The target is a barstar family protein from Streptomyces.

Target sequence: MRISPWVHVVPEQGAVPVDLLLPMTGRTYVVRLDGREMGDTDAVFMQFYDGLRLPDYFGWNWNALFDCLRDLHWLPAEHYVLIIEATDEILPGDPAGQRLLFETLVRAGRRWSRTRRSDGVDLSRLVIVMSCAAASVANLREQLRMCWDEGEGGRVILVESDLDGVIPSGSSQA

Starting minibinder sequence: LSEMVKRFRAKVDEIRAVAEEMKRAGNVMEETKNFFLSIAYLFEEDTIHYLEKNPDMAEEDREELERVLREVREIIAEVEQ

Computed backbone of the complex, before any changes:
């Protein structure tokens, strides 16, 4: 299952070096976060705050994190690579928090995937790479798939703004 | 060759080496394959943009980049099959 070219799940011991993502030209900001240091929600926000140098008025909630991830203009770069290691160790015992984090990352990746720069030469882009133990890849992939499919079957999000249907039964229409 | 073109050559060579290692391993997860393909597509896009942005480059540089572009397209096709 493919999420998008901008959001990836990989095993930590994979054959593909992450540095191959780096663009040939342009400034790239690379941030590496450690899921082992994300034991609770405050620790998650602290990792992002420090790693992405979030503004002092960061609101320390999930919507504030999404707003920062879709923007990043205070980091002087054309490209952004966010690497989150040990993603299977984030927020242990807190599946609701894990879902909120993953939804936030997927929303950010989707937002950037729809963005086009007017100069037409270099696309400003954010790439998110989540690594985990190989045994955890299938579970993480499934969690991200559900977040990406927004409103499908699970009614995770009632989506009215993105043209993705969330109510299945109305198949006949005008 | 310009230094930038040598860097494109070096990177497509590295991309090929990774593709060959994935093939030899034979047990590559779909997610690893998709990640590799995203890298290769982004590199292809970078190569195309560089050619477009530098229309006055030396002929030997342009010819080398066109070879690099063909090579990454071949690698993509091989991995996708």
């Amino acid at each position: 299952m493919r999420i998008s070219p901008w959001v990836h799940v990989v095993p930590e011991q994979g054959a593909v070096p992450v540095d191959l993502l780096l663009p040939m030209t342009g400034r790239t900001y690379v941030v590496r976060l450690d899921g082992r240091e994300m034991g609770d929600t405050d620790a998650v926000f602290m990792q992002f705050y420090d790693g992405l140098r979030l503004p002092d008025y960061f609101g320390w909630n999930w919507n504030a994190l999404f707003d920062c991830l879709r923007d990043l203009h205070w980091l002087p770069a054309e490209h952004y690579v966010l690497i989150i290691e040990a993603t299977d160790e984030i927020l242990p015992g807190d599946p609701a928090g894990q879902r909120l984090l993953f939804e936030t990352l997927v929303r950010a990746g989707r937002r950037w995937s729809r963005t086009r720069r007017s100069d037409g030469v270099d696309l400003s882009r954010l790439v998110i790479v989540m690594s985990c133990a190989a045994a955890s890849v299938a579970n993480l992939r499934e969690q991200l798939r559900m977040c990406w499919d927004e409103g499908e079957g699970g009614r995770v999000i009632l989506v009215e703004s993105d043209l993705d249907g969330v109510i299945p039964s109305g198949s006949s229409q005008a | 060759l310009s230094e930038m073109v040598k860097r494109f050559r070096a990177k497509v060579d590295e991309i090929r080496a990774v593709a060959e290692e994935m093939k030899r391993a034979g047990n590559v997860m779909e997610e690893t394959k998709n990640f590799f393909l995203s890298i290769a597509y982004l590199f292809e896009e970078d190569t195309i943009h560089y050619l477009e942005k530098n229309p006055d480059m030396a002929e030997e540089d342009r010819e080398e980049l066109e070879r690099v572009l063909r090579e990454v397209r071949e690698i993509i096709a091989e991995v996708e099959q």

All structures here, and all verdicts on whether a substitution strengthens, weakens or maintains binding, are computed rather than measured.

What happens when the starting binder, the first template, has arginine 7 and glutamate 60 both changed to alanine? Predicted binding stays about the same, and the template is kept. Position 7 in helix 1 only grazes target Met24 with either side chain, and position 60 in helix 3 has no stable contact to lose.

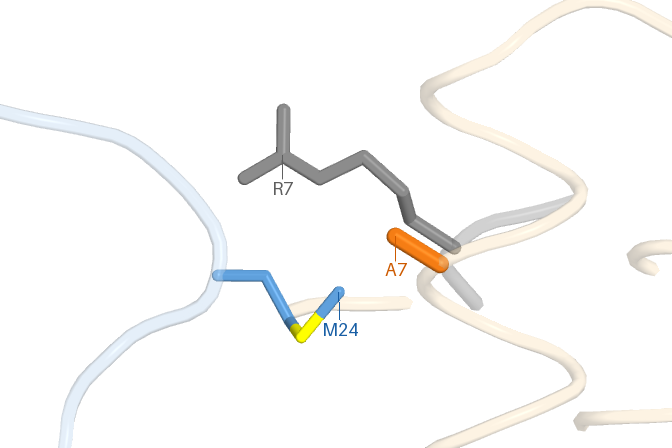
Arginine 7 to alanine beside target Met24, with the old side chain gray, the new one orange and target residues blue. Only one of the repeated predictions is pictured each time, with dashes for its possible hydrogen bonds; a bond that most other predictions lack is treated as absent in the text.

What does changing isoleucine 39 to alanine in helix 2 do? It is predicted to improve binding, and this mutant becomes the template. Ala39 still rests against target Leu20 and Leu21, while binder Thr32 gains contact with target Val16 and binder Phe36 with target Leu20. The smaller side chain probably lets the helix settle closer to this hydrophobic patch.

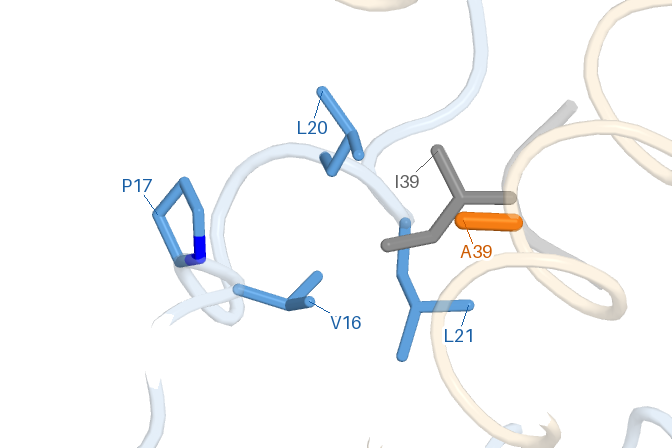
Isoleucine 39 to alanine, with target Val16, Pro17, Leu20 and Leu21.

How does the binder respond to glutamate 30 to isoleucine plus leucine 42 to glycine, both in helix 2? The pair improves predicted binding, and both join Ala39 in the template. Ile30 brushes target Arg141, where Glu30 had no lasting contact. Gly42 gives up the leucine's packing against target Arg125, and binder Asp46 loses its salt bridge to that arginine. Binder Glu31 and Ser38 also stop packing against target Arg141 and Pro5, respectively. These contacts do not explain the gain, and neither substitution can be credited alone.

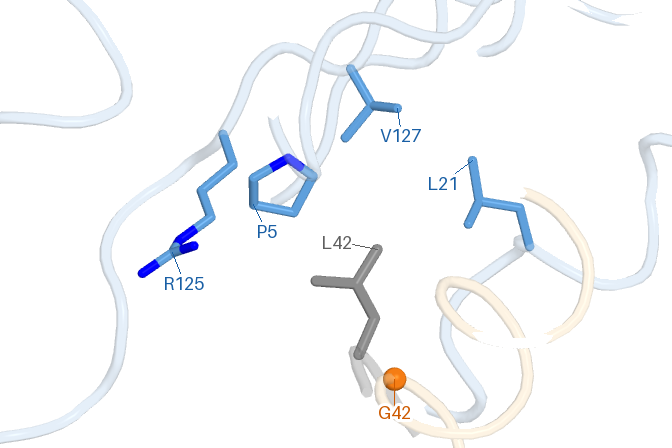
Leucine 42 to glycine, with target Pro5, Leu21, Arg125 and Val127.

What follows from phenylalanine 36 to threonine in helix 2? Binding is predicted to be greatly impaired. The ring covers target Val16 and Leu20, whereas the small, polar threonine holds neither. The binder shifts, its Met29 leaves target Pro11 and Val137, and its Glu31 trades a salt bridge with target Arg141 for simple packing. The ring appears to help seat the whole binder.

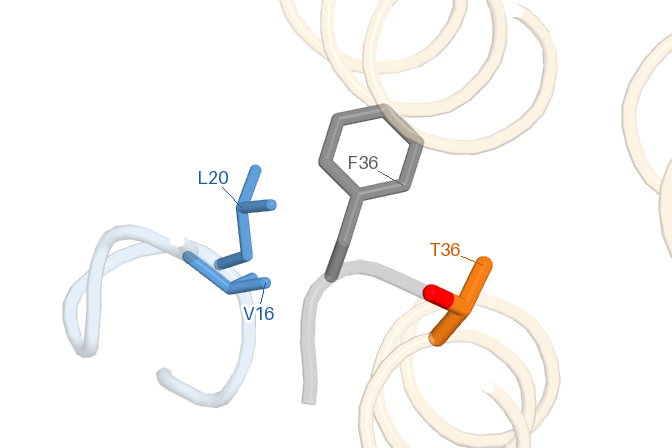
Phenylalanine 36 to threonine, with target Val16 and Leu20.

What about glutamate 14 to isoleucine in helix 1, together with phenylalanine 36 to methionine? This mutant is predicted to impair binding and is set aside. Ile14 meets target Leu20 as the glutamate does, but Met36 keeps only target Val16, and binder Thr32 loses its own contact with that valine. Poorer coverage of Leu20 is a plausible cause, though the substitutions are not tested separately.

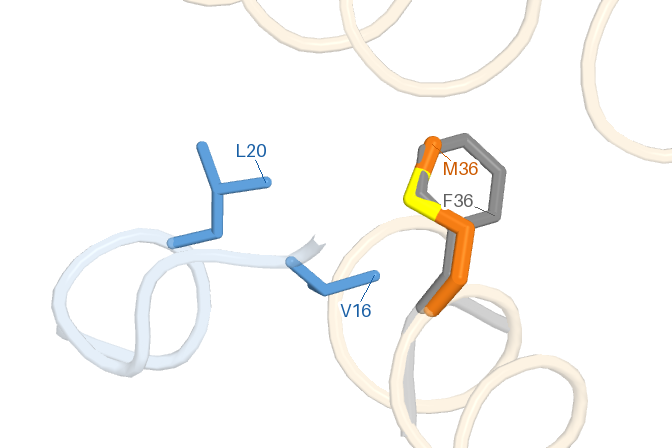
Phenylalanine 36 to methionine, with target Val16 and Leu20.

How does serine 38 to histidine in helix 2 fare? It impairs predicted binding, so serine stays. Ser38 only skims target His8 and Leu21, while His38 presses against target Pro5 and His8 and the binder moves. Fitting the larger ring may cost more than its new contacts return.

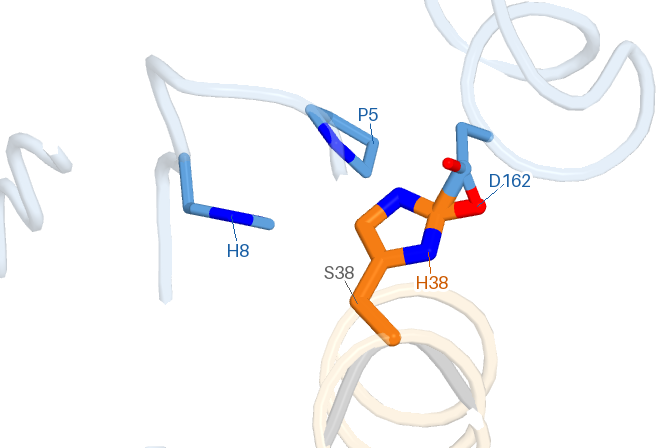
Serine 38 to histidine, with target Pro5, His8 and Asp162, the old binder overlaid on the new pose.

What is the effect of glutamate 45 to asparagine, further along helix 2? Binding is predicted to be essentially unchanged, and the template stands. Neither side chain engages the target consistently, which suggests that the negative charge here matters little.

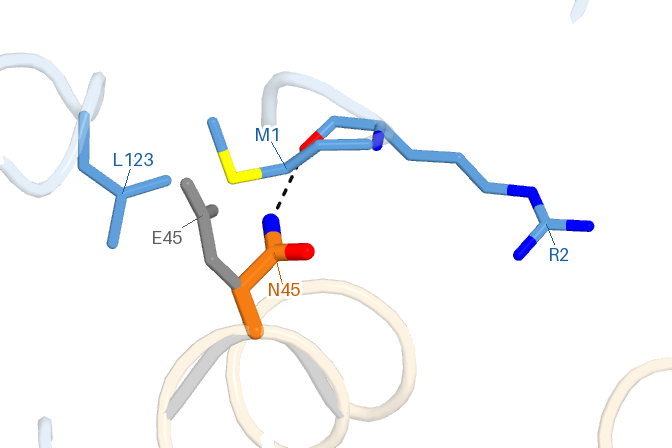
Glutamate 45 to asparagine, with target Met1, Arg2 and Leu123, the old binder overlaid on the new pose.

What comes of methionine 29 to tyrosine, in the loop before helix 2? The substitution is predicted to impair binding. Met29 lies against target Pro11 and Val137. Tyr29 keeps the valine and adds a hydrogen bond to the backbone of target Ala134, but loses the proline. A flexible hydrophobic chain may fit this spot better than a rigid ring, even one that supplies a hydrogen bond.

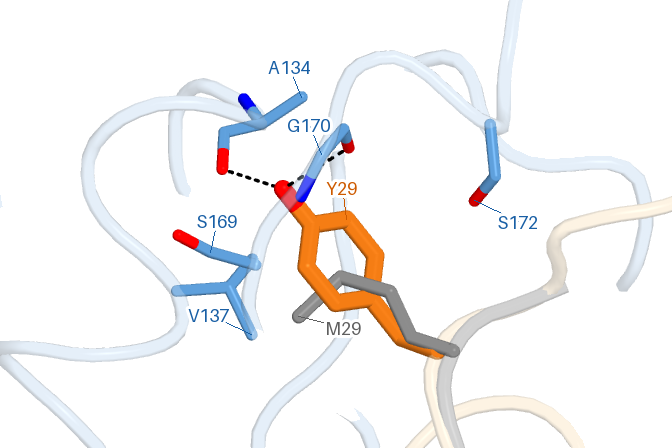
Methionine 29 to tyrosine, with target Ala134, Val137 and Ser169, the old binder overlaid on the new pose.

What if lysine 11 to leucine in helix 1 accompanies phenylalanine 35 to tyrosine in helix 2? Predicted binding is severely impaired, and the mutant cannot be placed reliably on the target. In the template, Lys11 hydrogen-bonds to the backbone of target Leu20 and Leu22, and Phe35 nestles among target His8, Val10, Val16, Val18, Leu21 and Val129. A leucine side chain cannot make those bonds, and a hydroxyl may be unwelcome in that largely nonpolar pocket, so either could contribute.

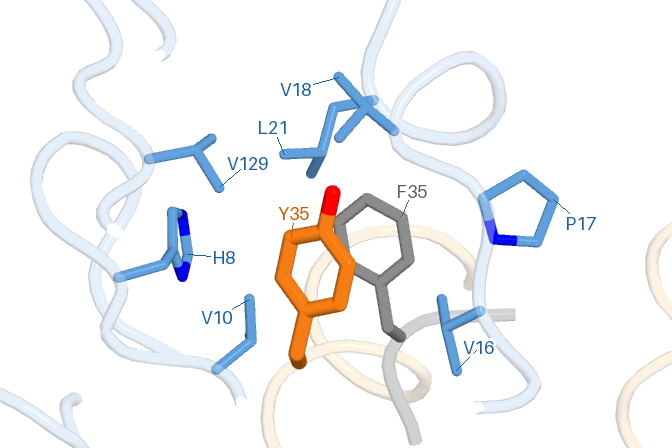
Phenylalanine 35 to tyrosine, with target His8, Val10, Val16, Pro17, Val18, Leu21 and Val129.

What does lysine 11 to leucine do alone? It too is predicted to impair binding greatly. Leu11 retains contact with target Met24 but loses the backbone hydrogen bonds and the packing against target Leu20. The binder shifts, and its Thr32 parts from target Val16. The lysine's amino group seems to be an anchor, and because this substitution is so damaging by itself, the effect of Tyr35 remains unknown.

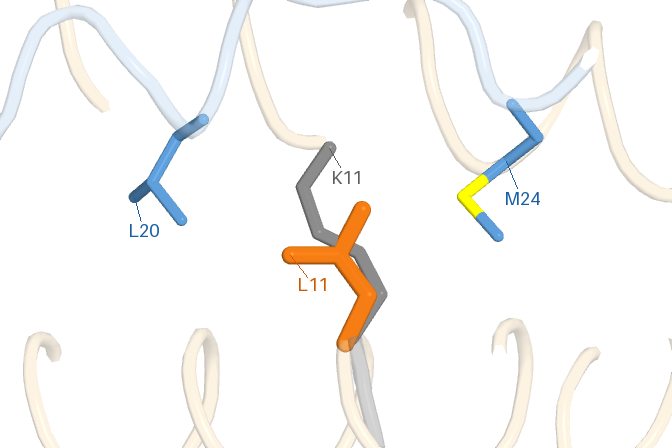
Lysine 11 to leucine, with target Leu20 and Met24, the old binder overlaid on the new pose.

How do threonine 32 to glutamate and serine 38 to threonine, both in helix 2, work together? They leave predicted binding about level and are not carried forward. Position 32 exchanges target Val16 for Pro11, Gly14 and a hydrogen bond to the Ala15 backbone. Thr38 sits more firmly against target His8 than serine does, and binder His49 reaches target Asp119. Additional contacts need not make a better design.

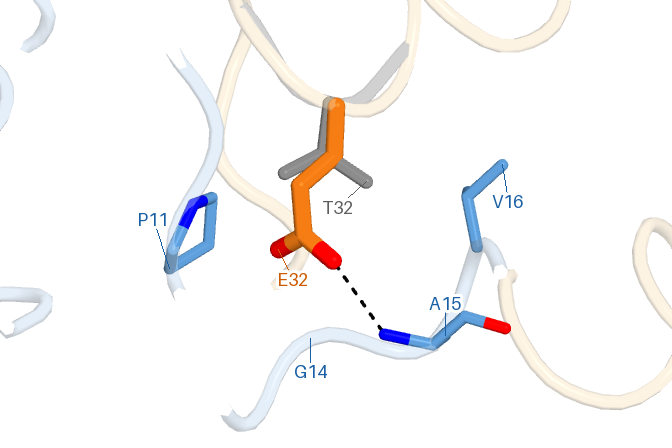
Threonine 32 to glutamate, with target Pro11, Gly14, Ala15 and Val16, the old binder overlaid on the new pose.

Where does aspartate 46 to valine in helix 2 lead? A large impairment of binding is predicted. Asp46 lies against target Met24 and hydrogen-bonds to its backbone, whereas Val46 touches target Thr25 instead. Binder Met4 also loses Met24, and new contacts with target Arg2, Asp19 and Asp119 do not compensate. The aspartate probably pins this target loop in a way a nonpolar side chain cannot.

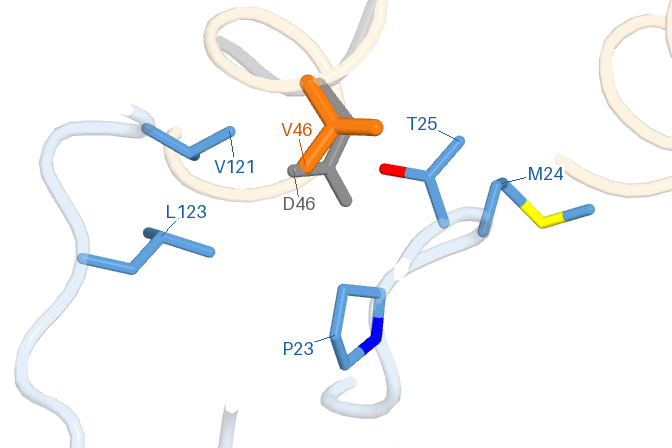
Aspartate 46 to valine, with target Pro23, Met24 and Thr25, the old binder overlaid on the new pose.

What results from glutamate 21 to serine in helix 1 combined with alanine 39 to isoleucine? The combination sharply impairs predicted binding. Ser21 loses only a faint contact with target Ala15. Ile39 still meets target Leu20 and Leu21, but binder Ile15 and Phe36 lose Leu20, and binder Thr32 loses target Val16. This reverses the contacts gained with Ala39, so bulk at position 39 is the likelier cause, although Ser21 may contribute.

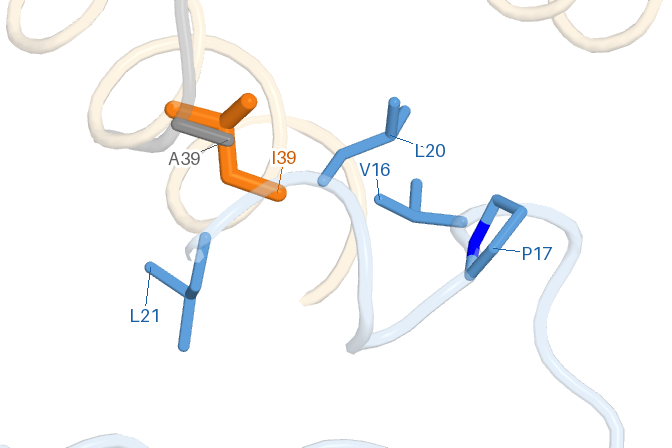
Alanine 39 to isoleucine, with target Val16, Pro17, Leu20 and Leu21.

How does methionine 22 to aspartate in helix 1 turn out? It is predicted to impair binding heavily. Met22 leans on target Val16, while Asp22 finds no stable partner. Binder Ile15, Met29 and Phe36 lose target Leu20, Pro11 and Val16, respectively, though other contacts form along helix 2. A short, charged side chain seems poorly suited to this hydrophobic cluster.

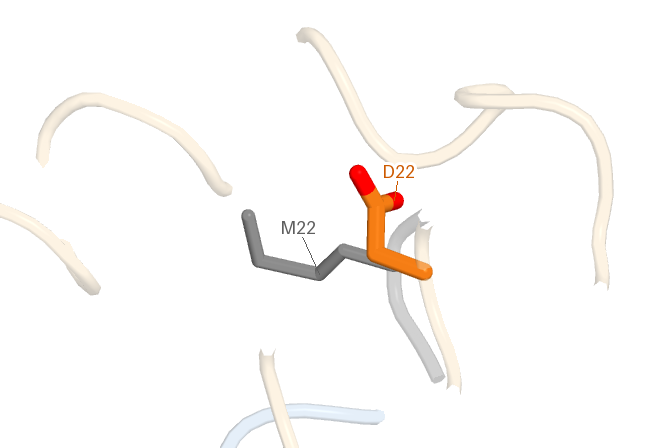
Methionine 22 to aspartate, the old binder overlaid on the new pose, with no target residue near enough to draw.

What happens with phenylalanine 8 to tryptophan in helix 1 and phenylalanine 43 to serine in helix 2? Modelled binding is impaired, so both phenylalanines stay. Each contacts target Met24 in the template. Trp8 keeps that contact and adds target Thr25, but Ser43 loses touch, and binder Met4 and Asp46 no longer pack against Met24. Thinner cover around that methionine may be responsible, but the two effects cannot be separated.

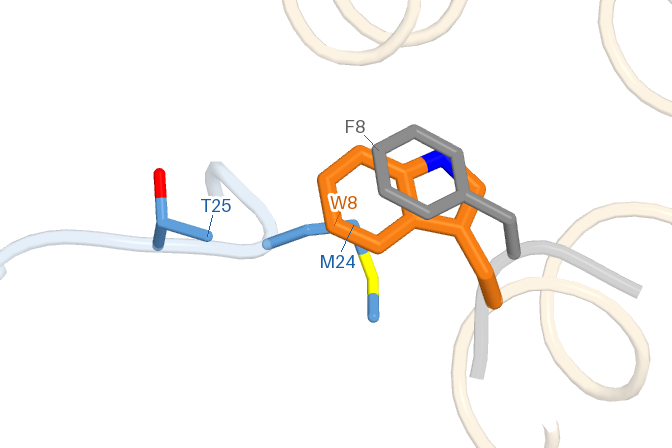
Phenylalanine 8 to tryptophan, with target Met24 and Thr25.

What does glutamate 31 to lysine in helix 2 bring? The charge reversal is predicted to impair binding. Glu31 touches target Val137 and forms a salt bridge with target Arg141, whereas Lys31 puts a positive charge beside that arginine, probably causing repulsion. Binder Met29 loses target Pro11 and binder Phe35 loses target Val129. A new salt bridge from binder Glu45 to target Arg2 does not make up the difference.

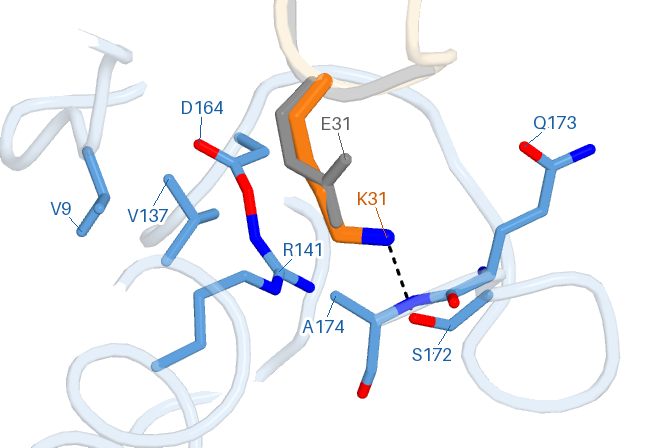
Glutamate 31 to lysine, with target Val9, Val137 and Arg141, the old binder overlaid on the new pose.

How about asparagine 34 to valine with alanine 39 to tryptophan, both in helix 2? Binding is predicted to be badly impaired, and no trustworthy arrangement of the complex emerges. In the template, Asn34 contacts target Arg2 and Ala39 fits against target Leu20 and Leu21. Since even isoleucine appears too large at position 39, crowding by tryptophan is a reasonable inference, though Val34 may share the blame.

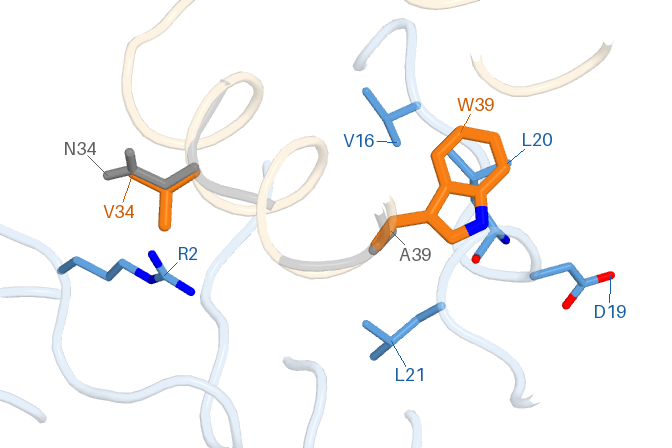
Asparagine 34 to valine and alanine 39 to tryptophan, with target Arg2, Val16, Asp19, Leu20 and Leu21, the mutant overlaid on the template's pose.

What difference does glutamate 31 to aspartate make? Predicted binding is preserved, and the template keeps its glutamate. Asp31 maintains both the contact with target Val137 and the salt bridge with target Arg141, and also packs against that arginine. Set beside the lysine mutant, this suggests that charge matters more here than length.

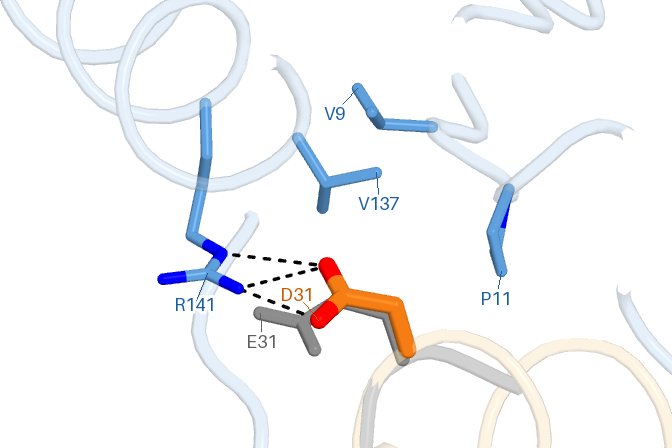
Glutamate 31 to aspartate, with target Val9, Pro11, Val137 and Arg141, the old binder overlaid on the new pose.

The best design overall carries glutamate 30 to isoleucine, isoleucine 39 to alanine and leucine 42 to glycine. Together they are predicted to improve binding greatly over the start, and the interface is modelled with confidence.

Final sequence: LSEMVKRFRAKVDEIRAVAEEMKRAGNVMIETKNFFLSAAYGFEEDTIHYLEKNPDMAEEDREELERVLREVREIIAEVEQ

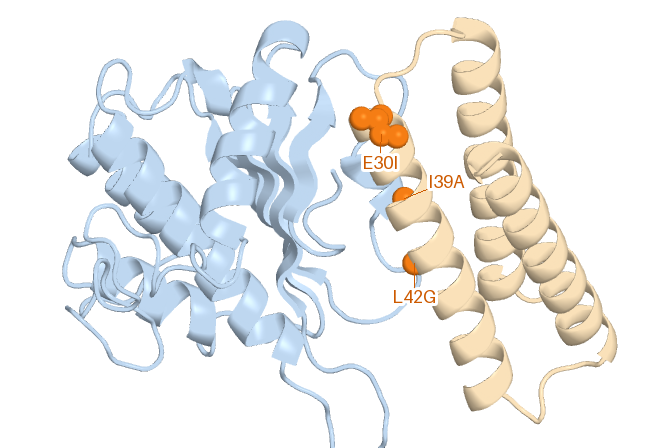
The whole final complex, with the target pale blue, the binder pale orange and the side chains that differ from the start as orange spheres.

The predictions favor a binder that covers the target's hydrophobic stretch around Val16, Leu20 and Leu21. Binder Phe35 occupies the neighboring pocket, Phe36 and Met22 supply large nonpolar side chains, and a small residue at position 39 appears to let them settle. At one end, binder Met4, Phe8 and Phe43 surround target Met24, and at the other, flexible binder Met29 meets target Pro11 and Val137. Binder Ile30 and Gly42 are favored as a pair, for unclear reasons.

The favored polar anchors on the binder are Lys11 and Asp46, which hydrogen-bond to the target backbone, and an acidic residue at position 31 facing target Arg141. Binder positions 7, 45 and 60 tolerate the substitutions tried, as do 32 and 38 when changed together to glutamate and threonine. The predictions argue against bulk at 39, histidine at 38, tyrosine at 29, a positive charge at 31, small polar or charged residues at 22 or 36, and nonpolar replacements for Lys11 or Asp46.